# Editing an antibody Fv against the BRCT domain of replication factor C subunit 1

The target was the BRCT domain of Drosophila melanogaster replication factor C subunit 1.

Target sequence: GSPDCLSGLTFVVTGVLESMEREEAESVIKEYGGKVMTVVGKKLKYLVVGEEAGPKKLAVAEELNIPILSEDGLFDLIREKSGIAKQVKEE

Starting Fv, numbered sequentially along each chain: VH: QVQLVQSGAEVKKPGASVKVSCKASGYTSTDYLMEWVRQAPRQGLEWMGEIRFDDGATRLNQKFKDRVTMTRDTSTSTVYMELSSLRSEDTAVYYCARNDLFSSDIYWGQGTLVTVSS VL: DIVMTQTPLSLSVTPGQPASISCRSSQSLDDPEVYLHLYWYLHKPGQPPQLLIYEASNRASGVPDRFSGSGSGTDFTLKISRVEAEDVGVYYCMQEGVYQNTFGGGTKVEIK

Backbone model:
């Protein structure tokens, strides 16, 4: 269901987000089954980027082709994954 | 139970190319890196490079950059490593290893002996 | 271009005695923003390499607790508290980085 819609996905949050603190965003990710990491590397699935994001983290993510999400992008991802999980569960 | 099965031993002449395959079974995920590591006789382990299975992106040891090509076939769950312009010092056992993106598990193939002799 | 230097090149150990293997990197593996970590492998004759320790100090699944890893920065150690006959082989440290992975030169462990 929706609580596990980010299962198997890893995230780093960097910079200042528009509507919430980093810790709040990390809690949201964990609430939906995602794993929060502290460093960027080749095993990272998504980088969530706010204002003044770490330039070294951005550079590595770009080199590794790690998808970058805005705060809105994170919630869009949750919505999309929740919709898919909801359809499977109802069947 | 993940299994990696590599193609069989090869004997090649200097200047030729060799293409070693690594077929995965028991998988349901494409979220892994396939590492390639070789060991020449009386030598240590040497990392050759890796390929990310889902998009084919590679990271190659600079030593082999001009001679190594790594590819994958998603329909057969197979990864390939091709080494060109072979030299006698390329005689080695070549291993593939699945390095999962979301766990600490690493699974190894059985190794493929490539012998380069005139 | 990180270089990994292992010492000693070989060890001959009486069964049941401890062994200690050192690995030093040419640059620090500590980075608060970027993944750059130390691993230990055992390569036994006729078998593929086996992961023993990941991220400097964590034992891989199924690895006996007589194996332990420690260290940070540039200096790392693998310890075997009591060497057994099945521990014979060549031990390698490896740095896993964003762009490159690098093995050390190896340390051969034999039973005396």
């Amino acid at each position: 269901g929706s609580p596990d819609c980010l299962s198997g996905l890893t995230f780093v949050v960097t910079g200042v987000l528009e509507s919430m603190e980093r810790e709040e965003a990390e809690s949201v990710i964990k609430e939906y089954g995602g794993k929060v990491m502290t460093v960027v590397g080749k095993k990272l699935k998504y980088l969530v980027v706010g204002e003044e994001a770490g330039p070294k983290k951005l550079a590595v993510a770009e080199e590794l082709n790690i998808p970058i999400l805005s705060e809105d992008g994170l919630f869009d991802l949750i919505r999309e994954k929740s919709g898919i999980a909801k359809q499977v569960k109802e069947e | 139970q993940v299994q990696l099965v590599q193609s069989g031993a090869e004997v090649k002449k200097p200047g030729a190319s060799v293409k070693v395959s690594c077929k995965a079974s028991g998988y349901t995920s494409t979220d892994y890196l396939m590492e390639w590591v070789r060991q020449a006789p009386r030598q240590g382990l040497e990392w050759m490079g890796e390929i990310r299975f889902d998009d084919g992106a590679t990271r190659l040891n600079q030593k082999f950059k001009d001679r190594v090509t790594m590819t994958r076939d998603t329909s057969t769950s197979t990864v390939y490593m091709e080494l060109s312009s072979l030299r006698s010092e390329d005689t080695a056992v070549y291993y593939c290893a699945r390095n999962d993106l979301f766990s600490s598990d690493i699974y190894w193939g059985q190794g493929t002996l490539v012998t380069v002799s005139s | 271009d990180i270089v990994m230097t292992q010492t000693p090149l070989s060890l001959s150990v009486t069964p049941g005695q401890p062994a200690s293997i050192s690995c030093r990197s040419s640059q620090s593996l500590d980075d608060p923003e970027v993944y750059l970590h130390l691993y230990w492998y055992l390569h036994k004759p006729g078998q593929p390499p086996q992961l023993l320790i990941y991220e400097a100090s964590n034992r891989a699944s199924g690895v006996p607790d007589r194996f332990s890893g420690s260290g940070s920065g540039t200096d790392f150690t693998l310890k075997i508290s009591r060497v057994e006959a099945e521990d014979v082989g060549v031990y390698y440290c490896m740095q896993e980085g964003v762009y490159q992975n690098t093995f050390g030169g190896g340390t051969k462990v034999e039973i005396k």

All structures were modeled, so every binding effect is a prediction rather than a measurement.

## Mutant 1: light-chain P32L and Y99K

In the starting Fv, the first template, light-chain P32 grazed target T38 and V39, and light-chain Y99 lay against target E63. The P32L/Y99K mutant was predicted to lose affinity. It could not be placed reliably on the target, and neither edit could be blamed alone.

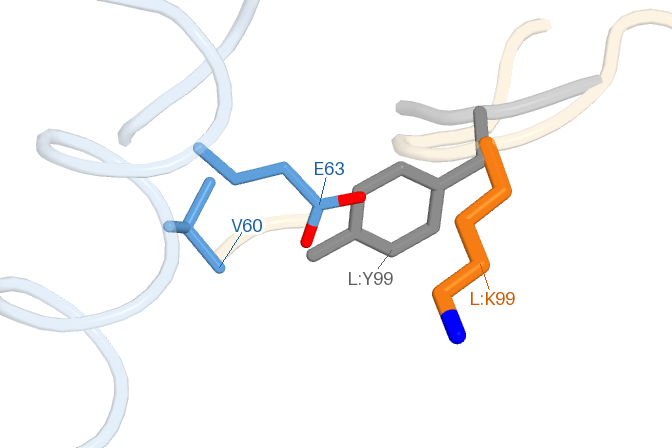
Light-chain Y99K, with the old side chain gray, the new one orange, and target V60 and E63 blue. Here and below, any dashes link polar atoms that lie close in one sampled model; the text goes by what most predictions agree on, which may be fewer bonds.

## Mutant 2: light-chain G97N

Light-chain G97, in CDR-L3, lightly touched target K42. When G97N was modeled, it appeared to impair binding. The new contacts were uncertain, but the loop may have needed glycine's small size or backbone freedom.

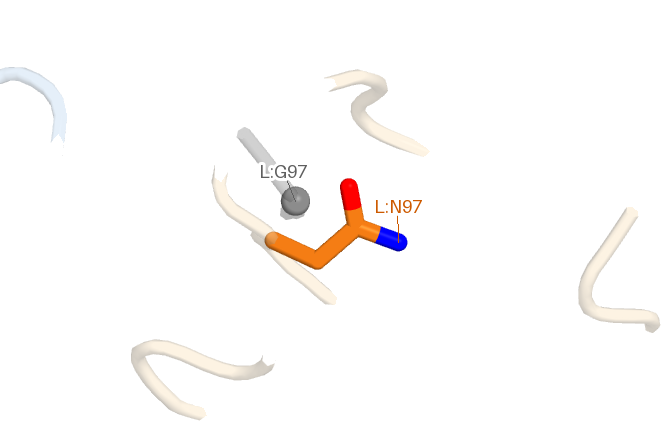
Light-chain G97N, with no target residue near enough to draw.

## Mutant 3: light-chain E33M and Y99N

Light-chain E33 shared a backbone hydrogen bond with target V40 and rested on target K57, while light-chain Y99 met target E63. Compared with the template, E33M with Y99N produced looser predicted binding. No dependable pose emerged, although losing negative charge near a target lysine may have contributed.

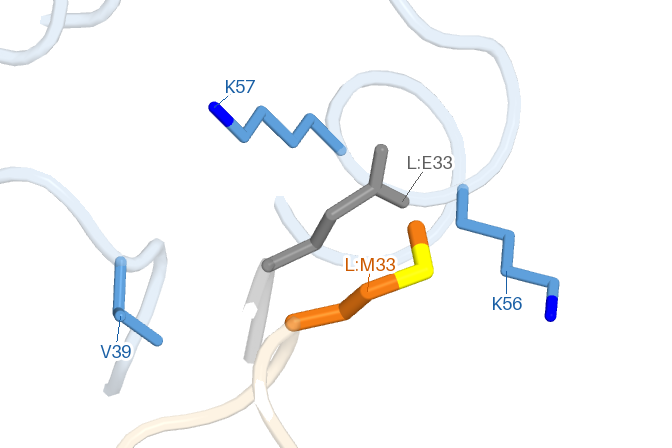
Light-chain E33M beside target V39, K56 and K57.

## Mutant 4: heavy-chain E50D, light-chain D31N and Y35F

Heavy-chain E50 and light-chain D31 formed salt bridges with target K42 and K56, respectively. Light-chain Y35 touched target V39 and bonded backbone to backbone with target V40. Following E50D, D31N and Y35F, the Fv was expected to bind far less tightly. Its placement was unresolved, but shortening one acid and neutralizing another could have compromised both bridges.

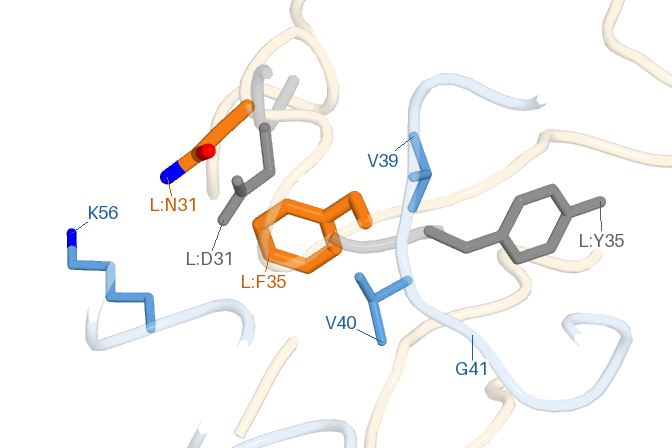
Light-chain Y35F and D31N with target V39, V40, G41 and K56.

## Mutant 5: heavy-chain R59E, light-chain D31P and Y99S

Heavy-chain R59 leaned on target L64, light-chain D31 paired with target K56, and light-chain Y99 contacted target E63. With R59E, D31P and Y99S installed, the Fv was predicted to be an inferior binder. Without a trustworthy pose, removal of the acid facing target K56 remained only one possible cause.

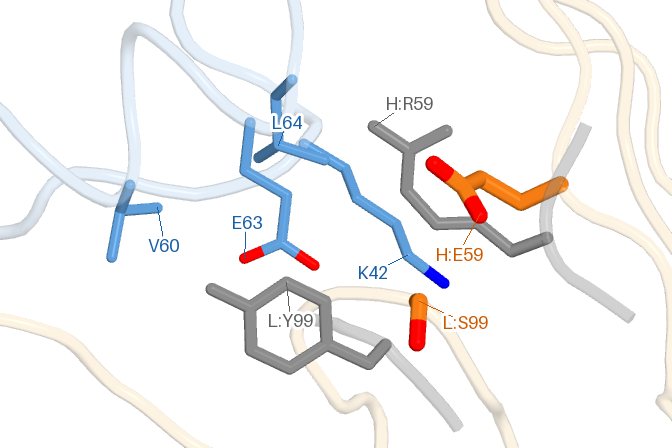
Heavy-chain R59E and light-chain Y99S with target K42, V60, E63 and L64.

## Mutant 6: light-chain E33T and G97E

Light-chain E33 contacted target V40 and K57, and light-chain G97 brushed target K42. E33T with G97E greatly weakened predicted binding. The bound geometry was uncertain, but the result fit the suggestion from mutant 2 that light-chain position 97 tolerated side chains poorly.

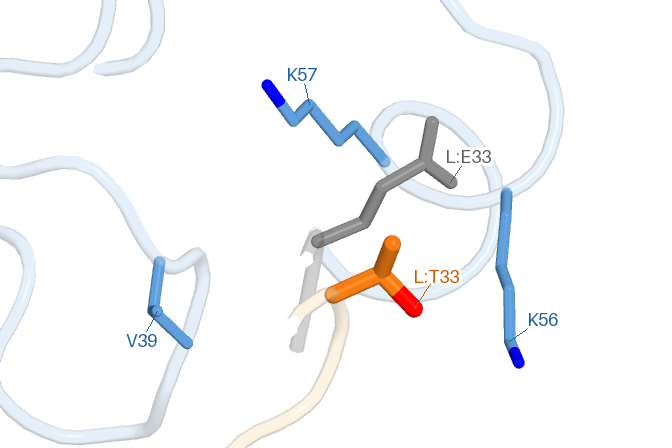
Light-chain E33T near target V39, K56 and K57.

## Mutant 7: heavy-chain F102W, light-chain E33D and Y35P

Heavy-chain F102 lay across target G8, T10 and K45, while the backbones of light-chain E33 and Y35 bonded to target V40. The F102W/E33D/Y35P mutant was predicted to lose a great deal of affinity. No reliable complex resulted. Proline lacks an amide hydrogen and restricts the backbone, so it may have disrupted the pairing with target V40.

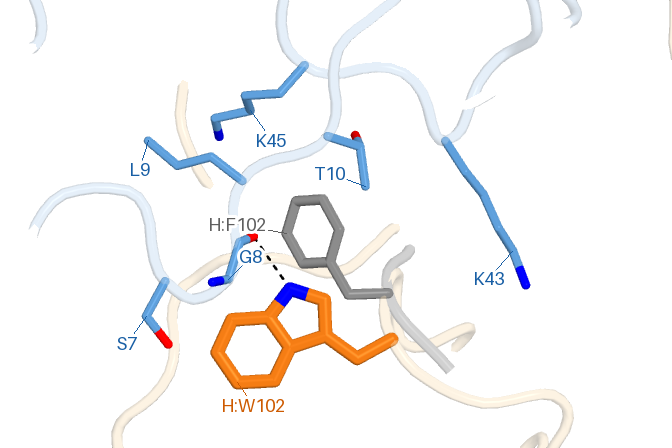
Heavy-chain F102W with target G8, T10, K45 and their neighbors.

## Mutant 8: heavy-chain D54K and L101I, light-chain D31N

Heavy-chain D54 bridged to target K45, heavy-chain L101 pressed on target K43, and light-chain D31 bridged to target K56. Modeled together, D54K, L101I and D31N appeared to impair binding severely. The contacts could not be established, but reversing one charge and erasing another plausibly reduced attraction to these lysines.

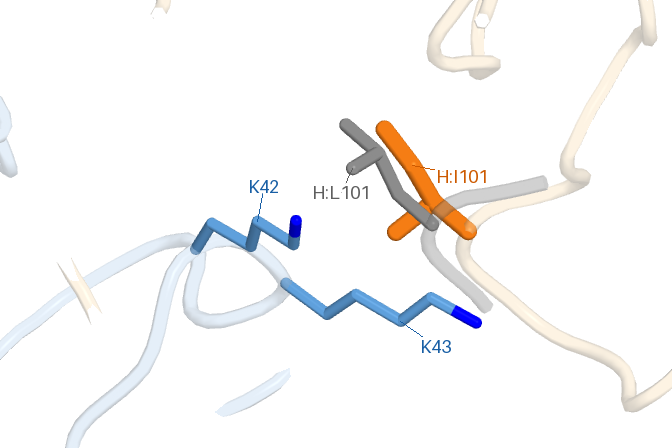
Heavy-chain L101I, overlaid on the template's pose, with target K42 and K43.

## Mutant 9: heavy-chain R52V, light-chain P32F and G97K

All three original residues made glancing contacts: heavy-chain R52 with target K42 and L64, light-chain P32 with target T38 and V39, and light-chain G97 with target K42. R52V, P32F and G97K produced far looser predicted binding, and the starting Fv remained the template. The pose was doubtful, though replacing glycine with lysine near target K42 could have added crowding and repulsion.

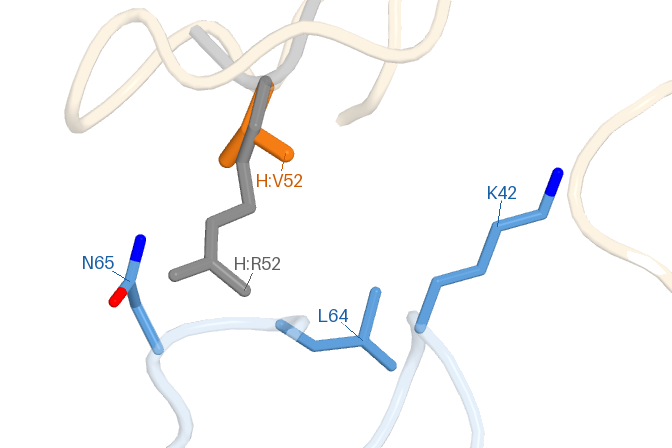
Heavy-chain R52V, overlaid on the template's pose, with target K42, L64 and N65.

## Mutant 10: heavy-chain F102I, light-chain Y35A

Heavy-chain F102 covered target G8, T10 and K45, and light-chain Y35 contacted target V39 and V40. Following F102I and Y35A, the Fv was expected to bind more tightly, and it became the template.

The isoleucine packed only against target G8. The alanine gave up target V39 but kept the backbone bond to V40, suggesting that the ring was dispensable. Heavy-chain R59 gained a salt bridge to target E63 and light-chain Y99 reached target L64, while losses included the bridge from light-chain E96 to target K42. Smaller side chains may have let the interface resettle, but neither edit was tested alone.

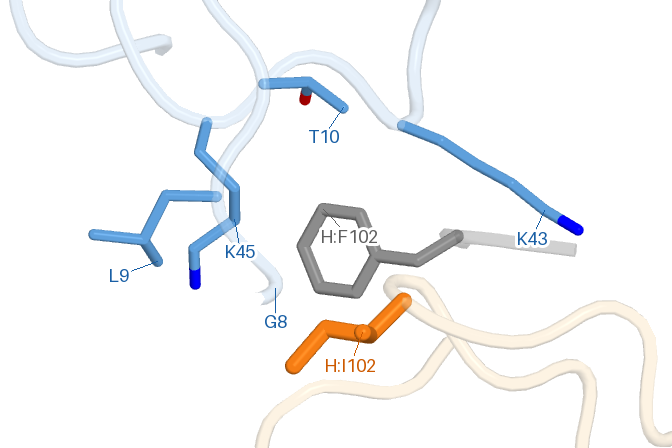
Heavy-chain F102I with target G8, L9, T10, K43 and K45.

## Mutant 11: light-chain Y99K

Light-chain Y99 now rested against target E63 and L64. With Y99K installed, the Fv was predicted to be a superior binder, and the edit was carried forward.

The lysine only skimmed target E63. Heavy-chain E35 gained a salt bridge to target K42, and heavy-chain A57 and T58 engaged target N65. Heavy-chain R59 lost its new bridge, and light-chain N101 lost its hydrogen bond to target K42. The benefit may have come from this rearrangement. The same edit had accompanied a predicted loss in mutant 1, so either light-chain P32L or the earlier template probably made the difference.

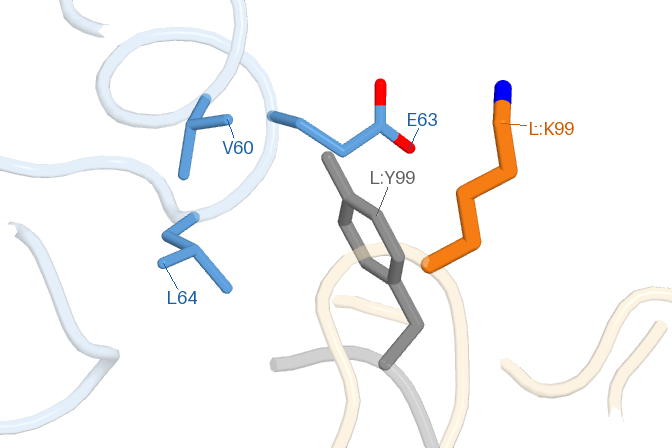
Light-chain Y99K beside target V60, E63 and L64.

## Mutant 12: heavy-chain R52L

Heavy-chain R52, in CDR-H2, lightly touched target K42, L44, N65 and I66. R52L weakened predicted binding and was dropped.

Leucine held no lasting contact. Despite some new light-chain contacts, heavy-chain E35 lost target K42, and heavy-chain A57 and T58 lost target N65. The long, polar arginine may have helped seat this side of the Fv.

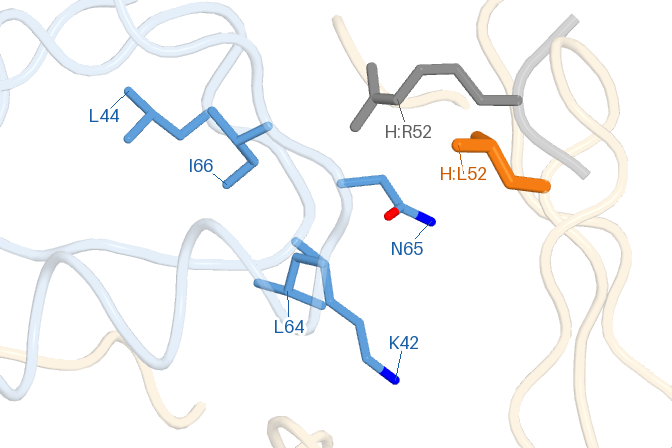
Heavy-chain R52L with target K42, L44, L64, N65 and I66.

## Mutant 13: heavy-chain E50W and L101D

Heavy-chain E50 formed a salt bridge with target K42, and heavy-chain L101 lay along target K43. The E50W/L101D mutant was predicted to lose affinity, leaving the template unchanged.

Tryptophan packed against target K42 and L64, while aspartate left target K43 and bridged to K45. These contacts apparently did not repay the lost charge pair and nonpolar packing.

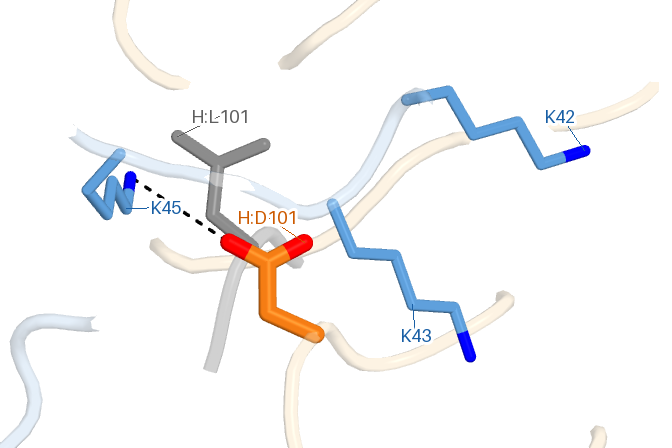
Heavy-chain L101D near target K42, K43 and K45.

## Mutant 14: heavy-chain D55I and D100E, light-chain N101D

Heavy-chain D55 had no stable target contact, heavy-chain D100 bonded through its backbone to target K43, and light-chain N101 grazed target K42. Modeled together, D55I, D100E and N101D appeared to enhance binding, and all three entered the template.

The isoleucine brushed target N65, the glutamate kept the backbone bond, and light-chain D101 formed a salt bridge with target K42, although light-chain E96 lost one there. Heavy-chain R52 also settled against target N65 and I66. The new bridge and closer packing were plausible contributors, but no edit was isolated.

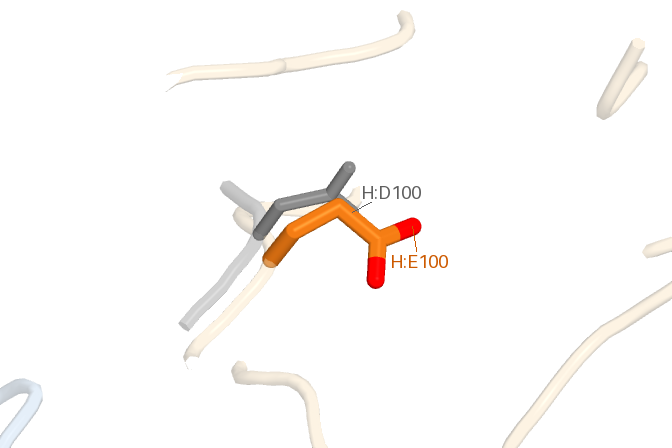
Heavy-chain D100E, with no target residue near enough to draw.

## Mutant 15: heavy-chain A57L and L101D, light-chain K99R

Heavy-chain A57 and L101 rested on target N65 and K43, respectively, and light-chain K99 skimmed target E63. Against the template, A57L, L101D and K99R produced looser predicted binding and were not kept.

The new leucine and arginine preserved their predecessors' contacts, but the aspartate scarcely reached target K43 and K45. Heavy-chain R52 lost hydrogen bonds to the backbone of target L44 and N65. As in mutant 13, nonpolar packing along target K43 may have been worth more than another acid.

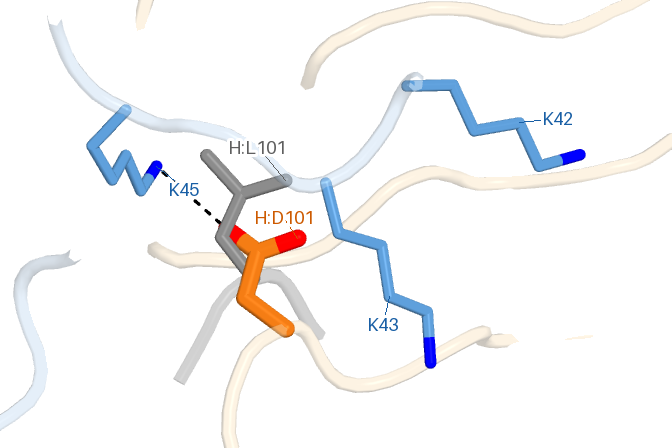
Heavy-chain L101D with target K42, K43 and K45.

## Mutant 16: heavy-chain I102V, light-chain D101Y

Heavy-chain I102 touched target G8, and light-chain D101 bridged to target K42. With I102V and D101Y installed, the Fv was predicted to be an inferior binder, so the template stood.

Valine still reached target G8. Tyrosine packed against target K42 and hydrogen-bonded to it, but the salt bridge vanished, as did the one from heavy-chain E50. Poorer charge pairing around this lysine seemed the likelier cause.

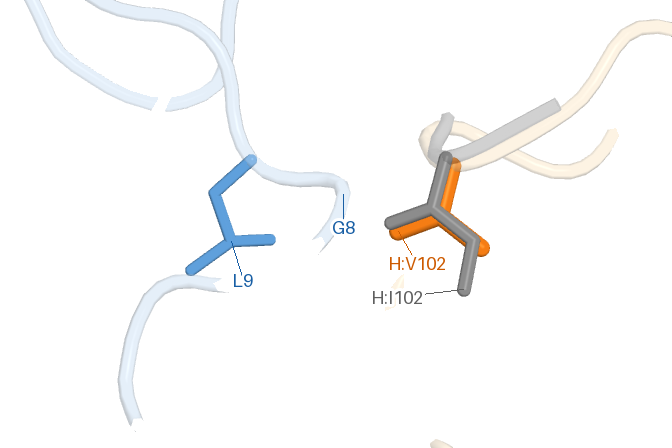
Heavy-chain I102V beside target G8 and L9.

## Mutant 17: light-chain V34P and D101W

Light-chain V34 sat against target V60, and light-chain D101 paired with target K42. V34P with D101W sharply weakened predicted binding, and neither was retained.

Proline made no persistent contact, tryptophan hardly met target K42, and heavy-chain R52 lost its hold on target N65 and I66. Giving up hydrophobic packing and a salt bridge together may have accounted for the large drop.

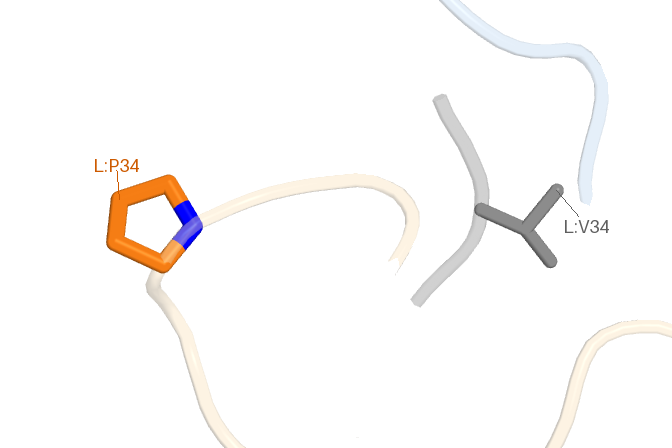
Light-chain V34P, with the template overlaid on the mutant's pose and no target residue near enough to draw.

## What the predictions favored at this target

The best design was mutant 14, predicted to bind far better than the starting Fv. It carried heavy-chain D55I, D100E and F102I, and light-chain Y35A, Y99K and N101D.

Final sequence: VH: QVQLVQSGAEVKKPGASVKVSCKASGYTSTDYLMEWVRQAPRQGLEWMGEIRFDIGATRLNQKFKDRVTMTRDTSTSTVYMELSSLRSEDTAVYYCARNELISSDIYWGQGTLVTVSS VL: DIVMTQTPLSLSVTPGQPASISCRSSQSLDDPEVALHLYWYLHKPGQPPQLLIYEASNRASGVPDRFSGSGSGTDFTLKISRVEAEDVGVYYCMQEGVKQDTFGGGTKVEIK

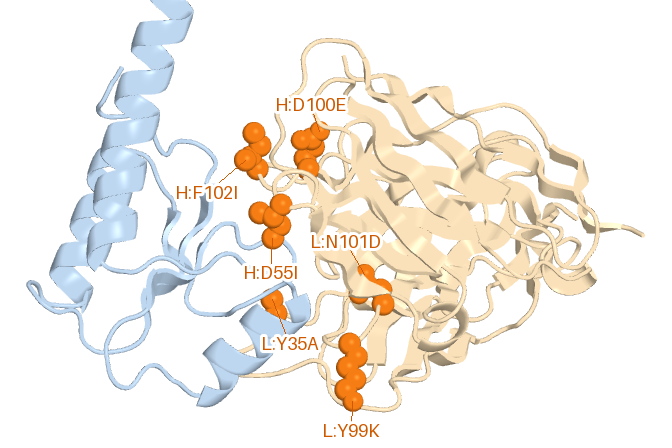
The whole final complex, with the target pale blue, the Fv pale orange and side chains that differ from the start as orange spheres.

The predictions favored well-placed acids facing the target's lysines. Target K42 was central, paired with heavy-chain E35 and E50 and light-chain D101. Heavy-chain D31 and D54 met target K45, and light-chain D31 met target K56. Target K43 instead took hydrogen bonds from CDR-H3 and nonpolar packing from heavy-chain L101.

Around these charges, the models favored arginine at heavy-chain 52, bonding to the target backbone, and valines at light-chain 34 and 98 against target V60. Light-chain 33 and 35 held target V40 through their backbones, and alanine sufficed at 35. Aromatic rings also appeared unnecessary at heavy-chain 102 and light-chain 99, where isoleucine and lysine served.

The clearest edits to avoid, each predicted to weaken binding alone, were light-chain G97N and heavy-chain R52L. Combined edits argued more tentatively against any other replacement of that glycine, altering the lysine-facing acids, aspartate at heavy-chain 101, and new prolines in CDR-L1.